Designing a minibinder for a Planctomycetia protein

The target is the carboxypeptidase regulatory-like domain-containing protein from Planctomycetia.

Target sequence: MKTHRIIAAALGLFVLAGCSGNSPKTYSVSGKVALVGGDTQKLAGHHIEVALATDPTVRAAGVIGPDGTFSLETLHAGAVLKGVKEGQYQVRILPADEDDNGTKLKKPPIAAKHFKFESSGLSLQVPTTGDVNLELSPR

Starting binder: MPPKIVKVEVQKRIVSAFMDDGDIFYFKLLKDGKLKPVPIFEPALDMYKEKYPDSFEKFIKEIEERAKEILKNQ

Predicted starting complex, target first:
């Protein structure tokens, strides 16, 4: 009778998977931000931040690279986790202290509406269907 | 007028300061009782510091004091 081997194997695999299950489910979120009519390289060092529309205390953020690329991370229970919890998010942009060349930024290159979740005009759904593409209006 | 702190929460040594304008600032509470901004959320705090430089030290100390009080009651 082979019934006992099946039961034991299934229980063993379940226990191993359970050891990693203390964290909330997150989904990979990455993509590009572009400055419409401007030099996207000026966005380097800016941050993208997202807030869950139904509970704005749920946040994720990431840094924008020189080519406009970003990936998001979530703060949960004292740990930074890759990815974002499921849901619909409002998006805002936070300016860098410096550009990619180390020059102090005195006037961010983007329209001021993007600094606030409620005026940004930007949103995203998690899980995503591939890379996210966001377009920012220039100053 | 700087935004006012509405609420401070502490979970596993992460301090969240909720502001009356809807912003939230995140810190790691160090063993010496000082706050270290969580890096991926630090630019929002930098914007606050840039806009209200004269109030910033007092603001940070207020969050520290509230966080310490919360931990004392846990």
């Amino acid at each position: 009778m082979k019934t006992h081997r099946i039961i034991a194997a299934a229980l063993g695999l379940f226990v191993l998977a359970g050891c990693s299950g203390n964290s909330p489910k997150t989904y990979s979120v990455s993509g590009k931000v572009a400055l419409v009519g401007g030099d996207t390289q000026k966005l380097a060092g800016h941050h993208i931040e997202v807030a869950l529309a139904t509970d704005p205390t749920v946040r994720a953020a990431g840094v924008i690279g020189p080519d406009g690329t970003f990936s998001l991370e979530t703060l949960h229970a004292g740990a930074v986790l890759k990815g974002v919890k499921e849901g619909q998010y409002q998006v805002r942009i936070l300016p860098a202290d410096e550009d990619d060349n180390g020059t102090k930024l005195k006037k961010p290159p983007i329209a001021a509406k993007h600094f606030k979740f409620e005026s940004s005009g930007l949103s995203l759904q998690v899980p995503t269907t591939g890379d996210v593409n966001l377009e920012l209006s220039p100053r | 007028m700087p935004p006012k702190i509405v609420k401070v929460e502490v979970q596993k040594r992460i301090v969240s300061a909720f502001m009356d304008d809807g912003d939230i600032f995140y810190f790691k509470l160090l063993k010496d009782g000082k706050l270290k901004p969580v890096p991926i959320f630090e630019p929002a705090l930098d914007m606050y510091k840039e806009k209200y430089p004269d109030s910033f030290e007092k603001f940070i100390k207020e969050i520290e004091e509230r966080a310490k009080e919360i931990l004392k009651n846990q």

Every structure and change in binding described here is computed, not measured.

1. Problem: The incumbent, or best design so far, is the starting binder, which has no reliably predicted position on the target. What's the verdict on D23F+A44I+D46W, swaps in its third strand and first helix? Solution: Unfavourable, with weaker predicted binding, so the swaps are dropped. The variant cannot be placed reliably either, leaving no contacts to explain the decline.

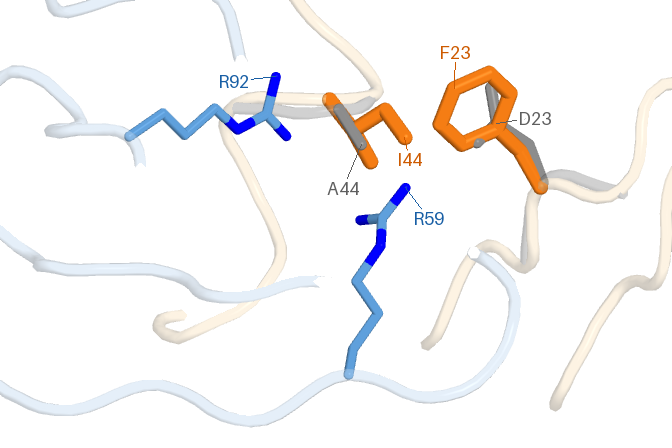
D23F and A44I near target R59 and R92, with the old binder laid onto the new pose, old side chains gray, new ones orange and target residues blue. Throughout, dashed lines are the polar contacts of just the one model drawn; only those that persist from model to model count as bonds in the text.

2. Problem: Binder I14 sits in the second strand and V38 in a loop, neither with dependable contacts. Would I14V+V38L be preferred over the incumbent? Solution: Yes, it is predicted to bind far better and becomes the incumbent. Binder V14 rests against target L75 and G78, and binder L38 also meets L75. Shortening one hydrophobic side chain and lengthening the other may improve the fit around that leucine, though neither swap is tested alone.

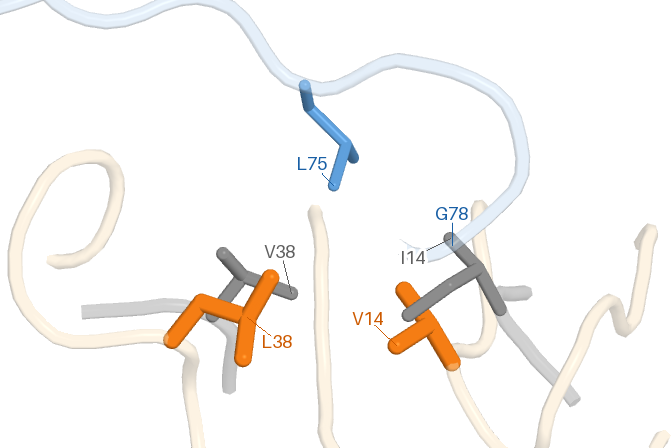
I14V and V38L beside target L75 and G78.

3. Problem: Binder S16 grazes target L75. In the binder's first helix, P43 lies against target H47 and L94, A44 brushes E49, R92 and L94, and M47 meets P95 and F115. Does S16Y+P43L+A44W+M47Y reduce affinity? Solution: Yes, predicted affinity falls sharply. No reliable binding position remains. All four swaps add bulk, which probably crowds a close-fitting surface.

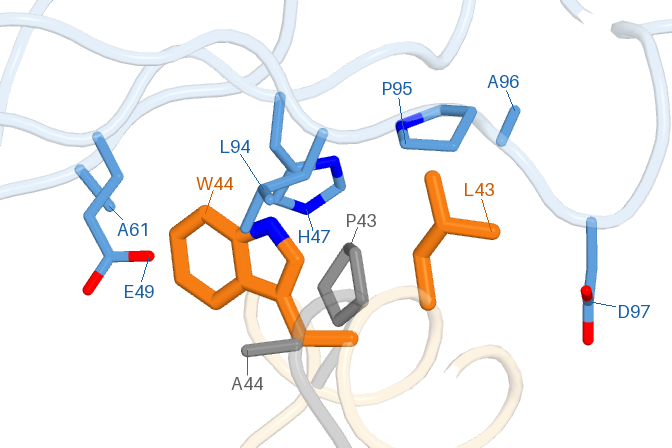
P43L and A44W overlaid on the earlier pose, near target H47, E49 and L94.

4. Problem: Binder Q11, F18, L38 and D46 touch target A77, T57, L75 and D97, respectively. Does Q11S+F18L+L38Y+D46G make this a weaker binder? Solution: Yes, far weaker in the prediction, with no convincing placement. Removing the acid beside target D97 should ease repulsion, but glycine may loosen the helix, while the smaller strand residues may give up useful packing.

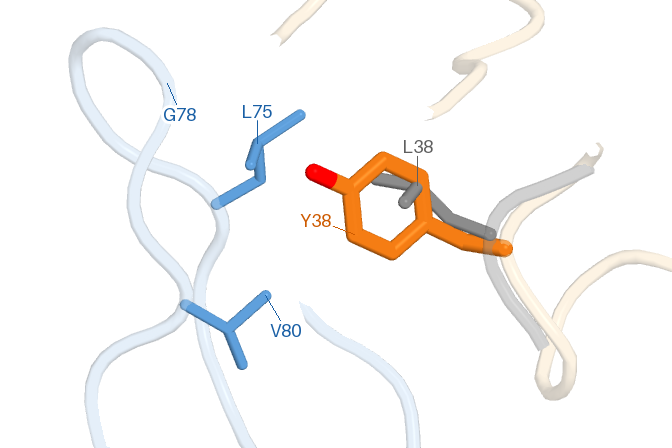
L38Y overlaid on the earlier pose, near target L75, G78 and V80.

5. Problem: Binder V14 touches target L75 and G78, and binder D23 forms a salt bridge with target R92. Binder P43 and M47 cover target H47, L94, P95 and F115. If you tried V14L+D23E+P43L+M47V, what would you anticipate? Solution: A large predicted decline. The binder's position becomes uncertain. Each swap keeps its chemical class, suggesting that side-chain shape and reach matter here.

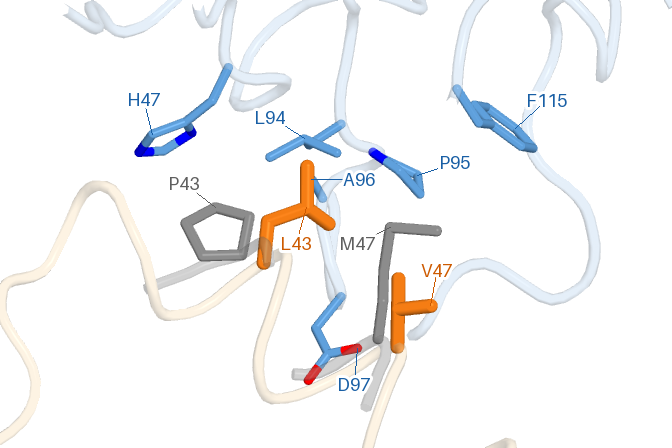
P43L and M47V overlaid on the earlier pose, near target H47, L94, P95 and F115.

6. Problem: Binder I24 lies against target T57 and R59, while binder L38, I40 and D46 meet target L75, A61 and D97, respectively. What's the verdict on I24T+L38D+I40R+D46Q? Solution: Unfavourable, with much weaker predicted binding. No dependable complex emerges. A likely cost is placing charges in the binder's loop, where they would shed water to face nonpolar side chains.

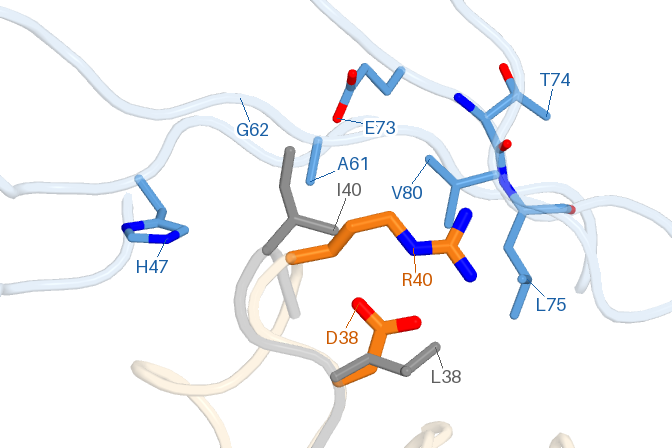
I40R and L38D overlaid on the earlier pose, near target A61, E73 and L75.

7. Problem: In the binder's first helix, K49 has no lasting target contact and E50 sits near the like-charged target D97. Would K49R+E50Y be preferred over the incumbent? Solution: No, the incumbent is predicted to bind better. Neither new residue holds a contact, and binder M47 loses target F115. That loss may outweigh any relief from repulsion.

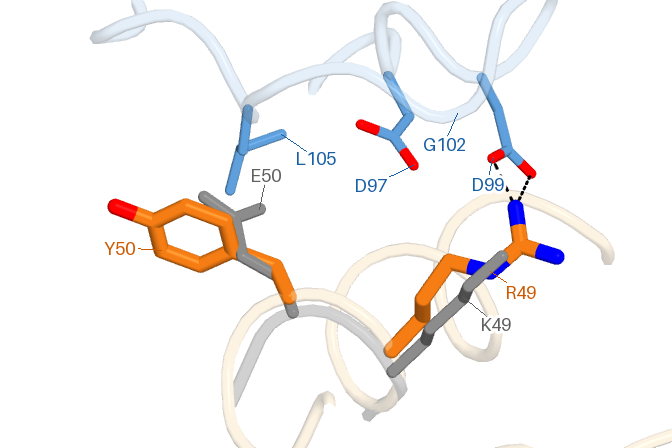
E50Y and K49R with target D97, D99 and L105.

8. Problem: Binder Q11 touches target A77, and binder P39, in a loop, grazes target H47. Binder P43 meets target H47 and L94, and binder D46 abuts target D97. Does Q11F+P39L+P43V+D46M reduce affinity? Solution: Yes, predicted affinity drops steeply, and the binder cannot be placed with confidence. Replacing two prolines may alter the shape of the loop and the start of the helix.

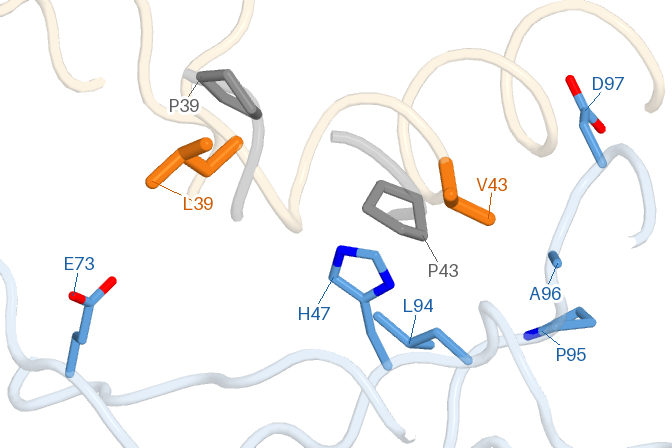
P43V and P39L overlaid on the earlier pose, near target H47, E73 and L94.

9. Problem: Binder G22, in the third strand, makes a backbone hydrogen bond to target R59. Binder Q11 meets target A77, I40 meets A61, and P43 meets H47 and L94. Does Q11N+G22P+I40A+P43E make this a weaker binder? Solution: Yes, it is modelled as far weaker, with no trustworthy position. Proline could distort the strand, alanine offers less packing surface, and glutamate probably suits target L94 poorly.

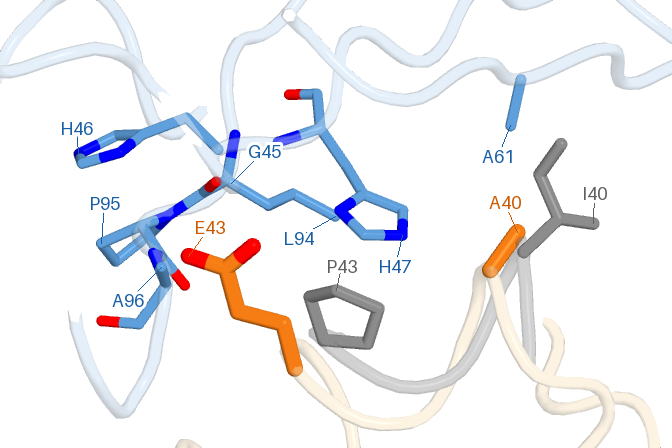
I40A and P43E overlaid on the earlier pose, near target H47, A61 and L94.

10. Problem: Binder Y26, in the third strand, rests on target L75. Binder A44 skims target E49, R92 and L94, and binder E50 lies near target D97. If you tried Y26M+A44V+E50H, what would you anticipate? Solution: A large decline in predicted binding. The arrangement becomes uncertain, perhaps because the strand loses a flat ring and the helix gains a branched side chain in a tight space.

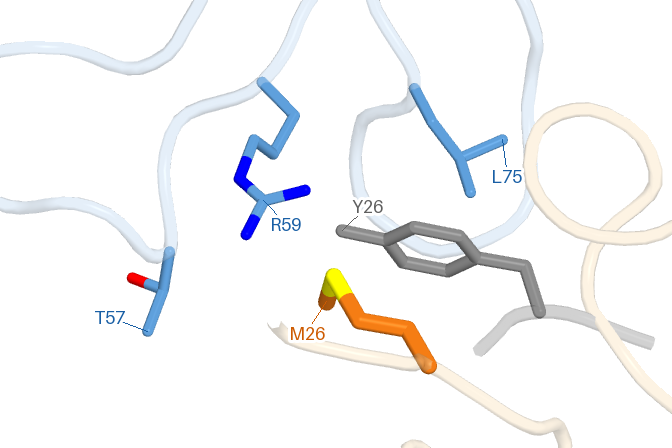
Y26M with target T57, R59 and L75.

11. Problem: Binder P43 contacts target H47 and L94, and binder D46 presses against another acid, target D97. Binder K49 and E57, in the first and second helices, have no lasting contacts. What's the verdict on P43A+D46S+K49R+E57D? Solution: Favourable: predicted binding improves greatly, making this the incumbent. Binder A43 keeps both partners, and S46 touches target D97 without the charge conflict. Small, helix-friendly alanine and reduced repulsion plausibly help, but neither is isolated, and several losing variants also removed that acid.

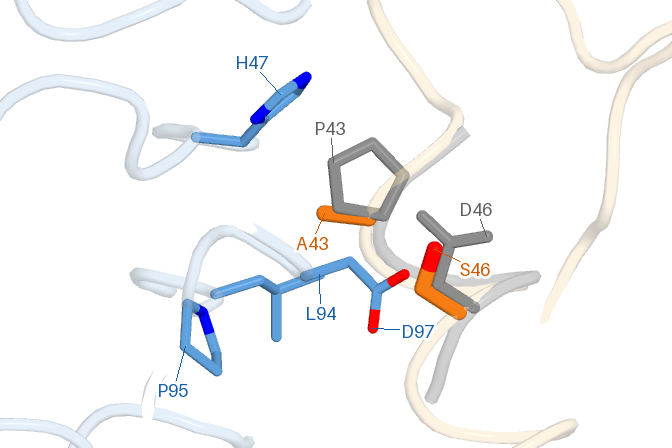
P43A and D46S beside target H47, L94 and D97.

12. Problem: In the binder's loop, I40 now touches target V80, while F41 lies across target R59, A60, A61 and L75. Would I40H+F41W be preferred over the incumbent? Solution: No, the incumbent is expected to bind far better. Binder H40 hydrogen-bonds to target H47 and E73 and touches A61 and G62. Binder W41 hydrogen-bonds to target E49 but keeps only A61 of its old partners. Target H47 loses its backbone hydrogen bond with binder P39 and its packing with binder A43. The new polar bonds apparently cannot repay the lost fit.

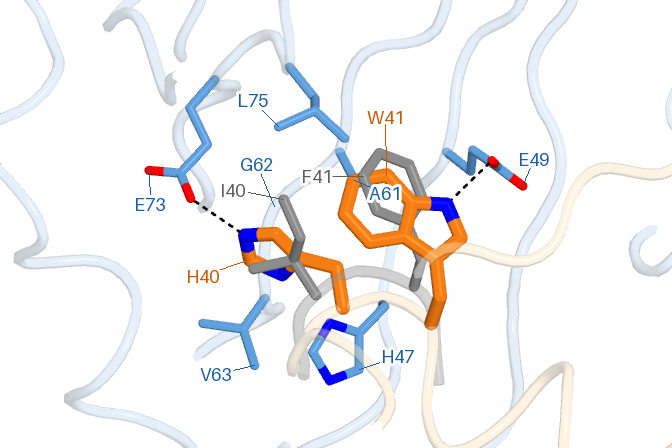
I40H and F41W among target H47, E49, A61 and E73.

13. Problem: Binder R13, in a loop, and K51, in the first helix, hold no target contacts, while binder E42 grazes target H47. Does R13K+E42K+K51L reduce affinity? Solution: No, it raises predicted affinity, and the variant becomes the incumbent. The swapped residues gain no contacts. However, binder M47 and E50 now reach target L105, and the backbone hydrogen bond to target H47 passes from binder P39 to I40. The benefit seems indirect, perhaps a resettling of helix and loop.

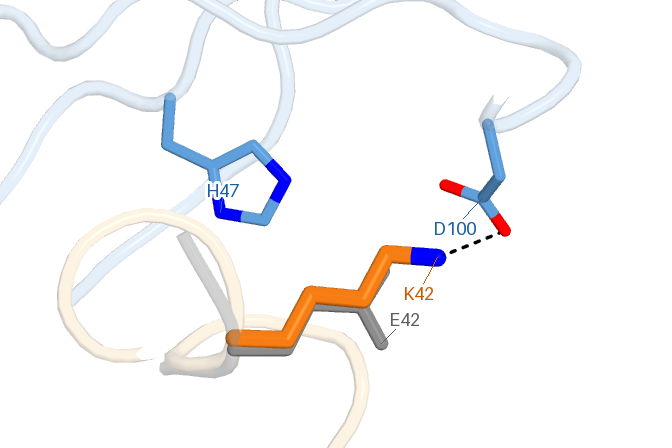
E42K with target H47 and D100.

14. Problem: On the binder's strands, Q11 touches target A77, S16 grazes L75, and Y26 meets R59 and L75. Binder A44 brushes target E49, R92 and L94. Does Q11A+S16A+Y26L+A44R make this a weaker binder? Solution: Yes, much weaker by prediction, with no reliable placement. Arginine could pair with target E49, but is probably too large here and may repel R92. The trimmed strand residues may also lose packing.

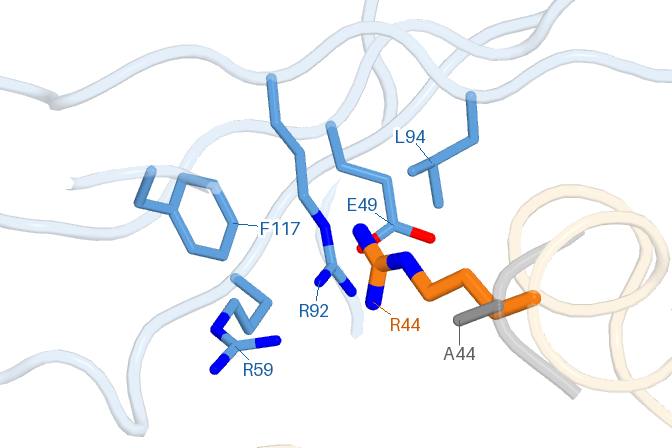
A44R overlaid on the earlier pose, near target E49, R59, R92 and L94.

15. Problem: Binder A44 only skims target E49, R92 and L94. Binder E50 touches target L105 and forms a salt bridge with K106. If you tried A44Y+E50W, what would you anticipate? Solution: A decline in predicted binding. Binder Y44 lies against target R92 and L94, and binder W50 against target L105, but the salt bridge disappears and binder M47 loses L105. The rings may displace more useful interactions than they supply.

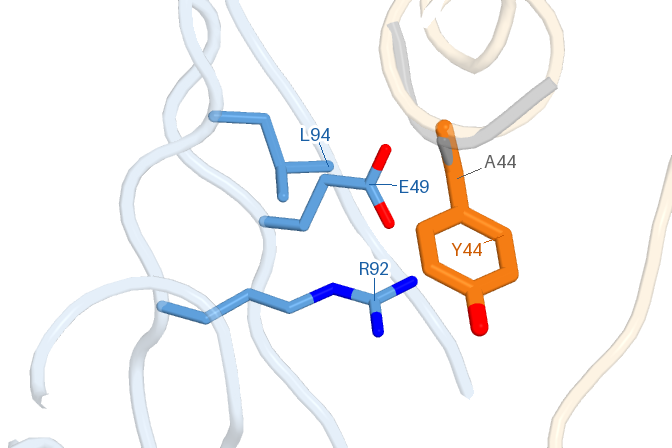
A44Y beside target E49, R92 and L94.

16. Problem: Binder K12 brushes target A77 and G78, and binder S16 brushes target L75. Binder I40 touches target A61 and E73 and makes a backbone hydrogen bond to H47, while binder A43 meets target H47 and L94. What's the verdict on K12I+S16P+I40M+A43S? Solution: Unfavourable, with far weaker predicted binding and no dependable complex. Proline may disrupt the second strand, while flexible methionine and polar serine may fit less well around target H47.

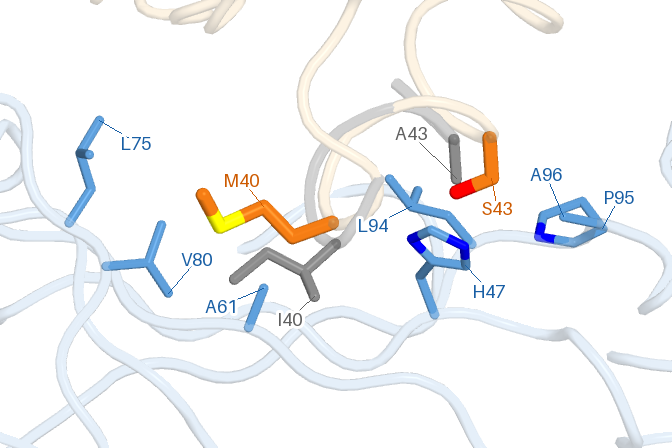
I40M and A43S overlaid on the earlier pose, near target H47, A61 and L94.

17. Problem: Binder D23 pairs with target R92, Y26 covers target R59 and L75, and L38 also touches L75. Would D23E+Y26L+L38V be preferred over the incumbent? Solution: No, the prediction favours the incumbent. Binder E23 keeps the salt bridge and V38 still meets target L75, but L26 reaches only R59. Binder V14, I24 and I40 gain target A77, P56 and V80, respectively, while binder Q11 loses A77, V14 loses G78, and G22 loses its backbone bond to R59. Less bulk around target L75 may let the sheet slip.

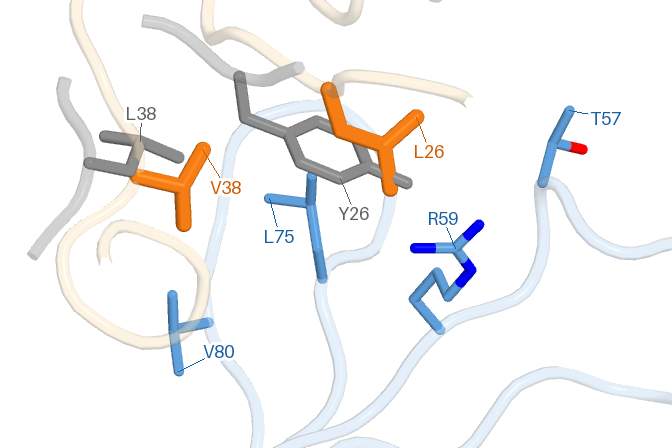
Y26L and L38V with target T57, R59, L75 and V80.

18. Problem: Binder Q11 touches target A77, while binder K36, in the fourth strand, has no lasting contact. Binder F41 covers target R59, A60, A61 and L75, and binder A43 meets target H47 and L94. Does Q11E+K36E+F41Y+A43G reduce affinity? Solution: Yes, predicted affinity falls greatly. Binder Y41 hydrogen-bonds to the backbone of target E73 and L75 but leaves R59. Binder G43 trades its packing for a backbone bond to target H47, while E11 and E36 change no contacts. Binder K42 gains a salt bridge with target E98, and binder S46 replaces M47 against target L105. Added polar bonds again seem a poor exchange for packing, and glycine may destabilize the helix.

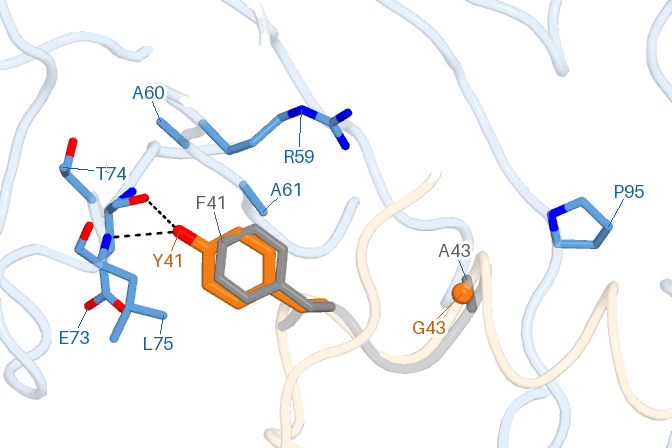
F41Y and A43G among target R59, A61, E73, L75 and P95.

The best design comes from trial 13 and is predicted to bind far better than the start, with a confidently modelled interface. It carries R13K+I14V+V38L+E42K+P43A+D46S+K49R+K51L+E57D.

Final binder: MPPKIVKVEVQKKVVSAFMDDGDIFYFKLLKDGKLKPLPIFKAALSMYRELYPDSFDKFIKEIEERAKEILKNQ

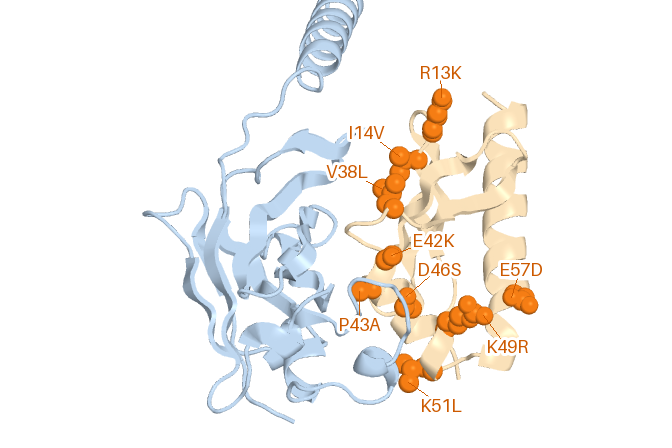
The whole final complex, with the target pale blue, the binder pale orange and side chains that differ from the start as orange spheres.

What this target wants must be inferred from swaps made in groups. The predictions favour a fitted hydrophobic cluster around target L75, built from binder V14, Y26, L38 and F41, with I40 beside target A61 and E73. Along the binder's sheet, Q11 meets target A77, hydrophobic F18 and I24 cover target T57, G22 makes a backbone bond to target R59, and acidic D23 pairs with target R92.

In the binder's first helix, the predictions favour alanines at 43 and 44 near target L94, and a small, neutral serine at 46 beside target D97. They also favour flexible methionine at 47 against target L94, P95, L105 and F115, and glutamate at 50 facing target K106. They disfavour designs with bulk at binder positions 43 or 44, charges at 38 or 40, no ring at 26, new prolines in the strands or glycines in the helix, or hydrogen bonds gained at the expense of binder F41's packing.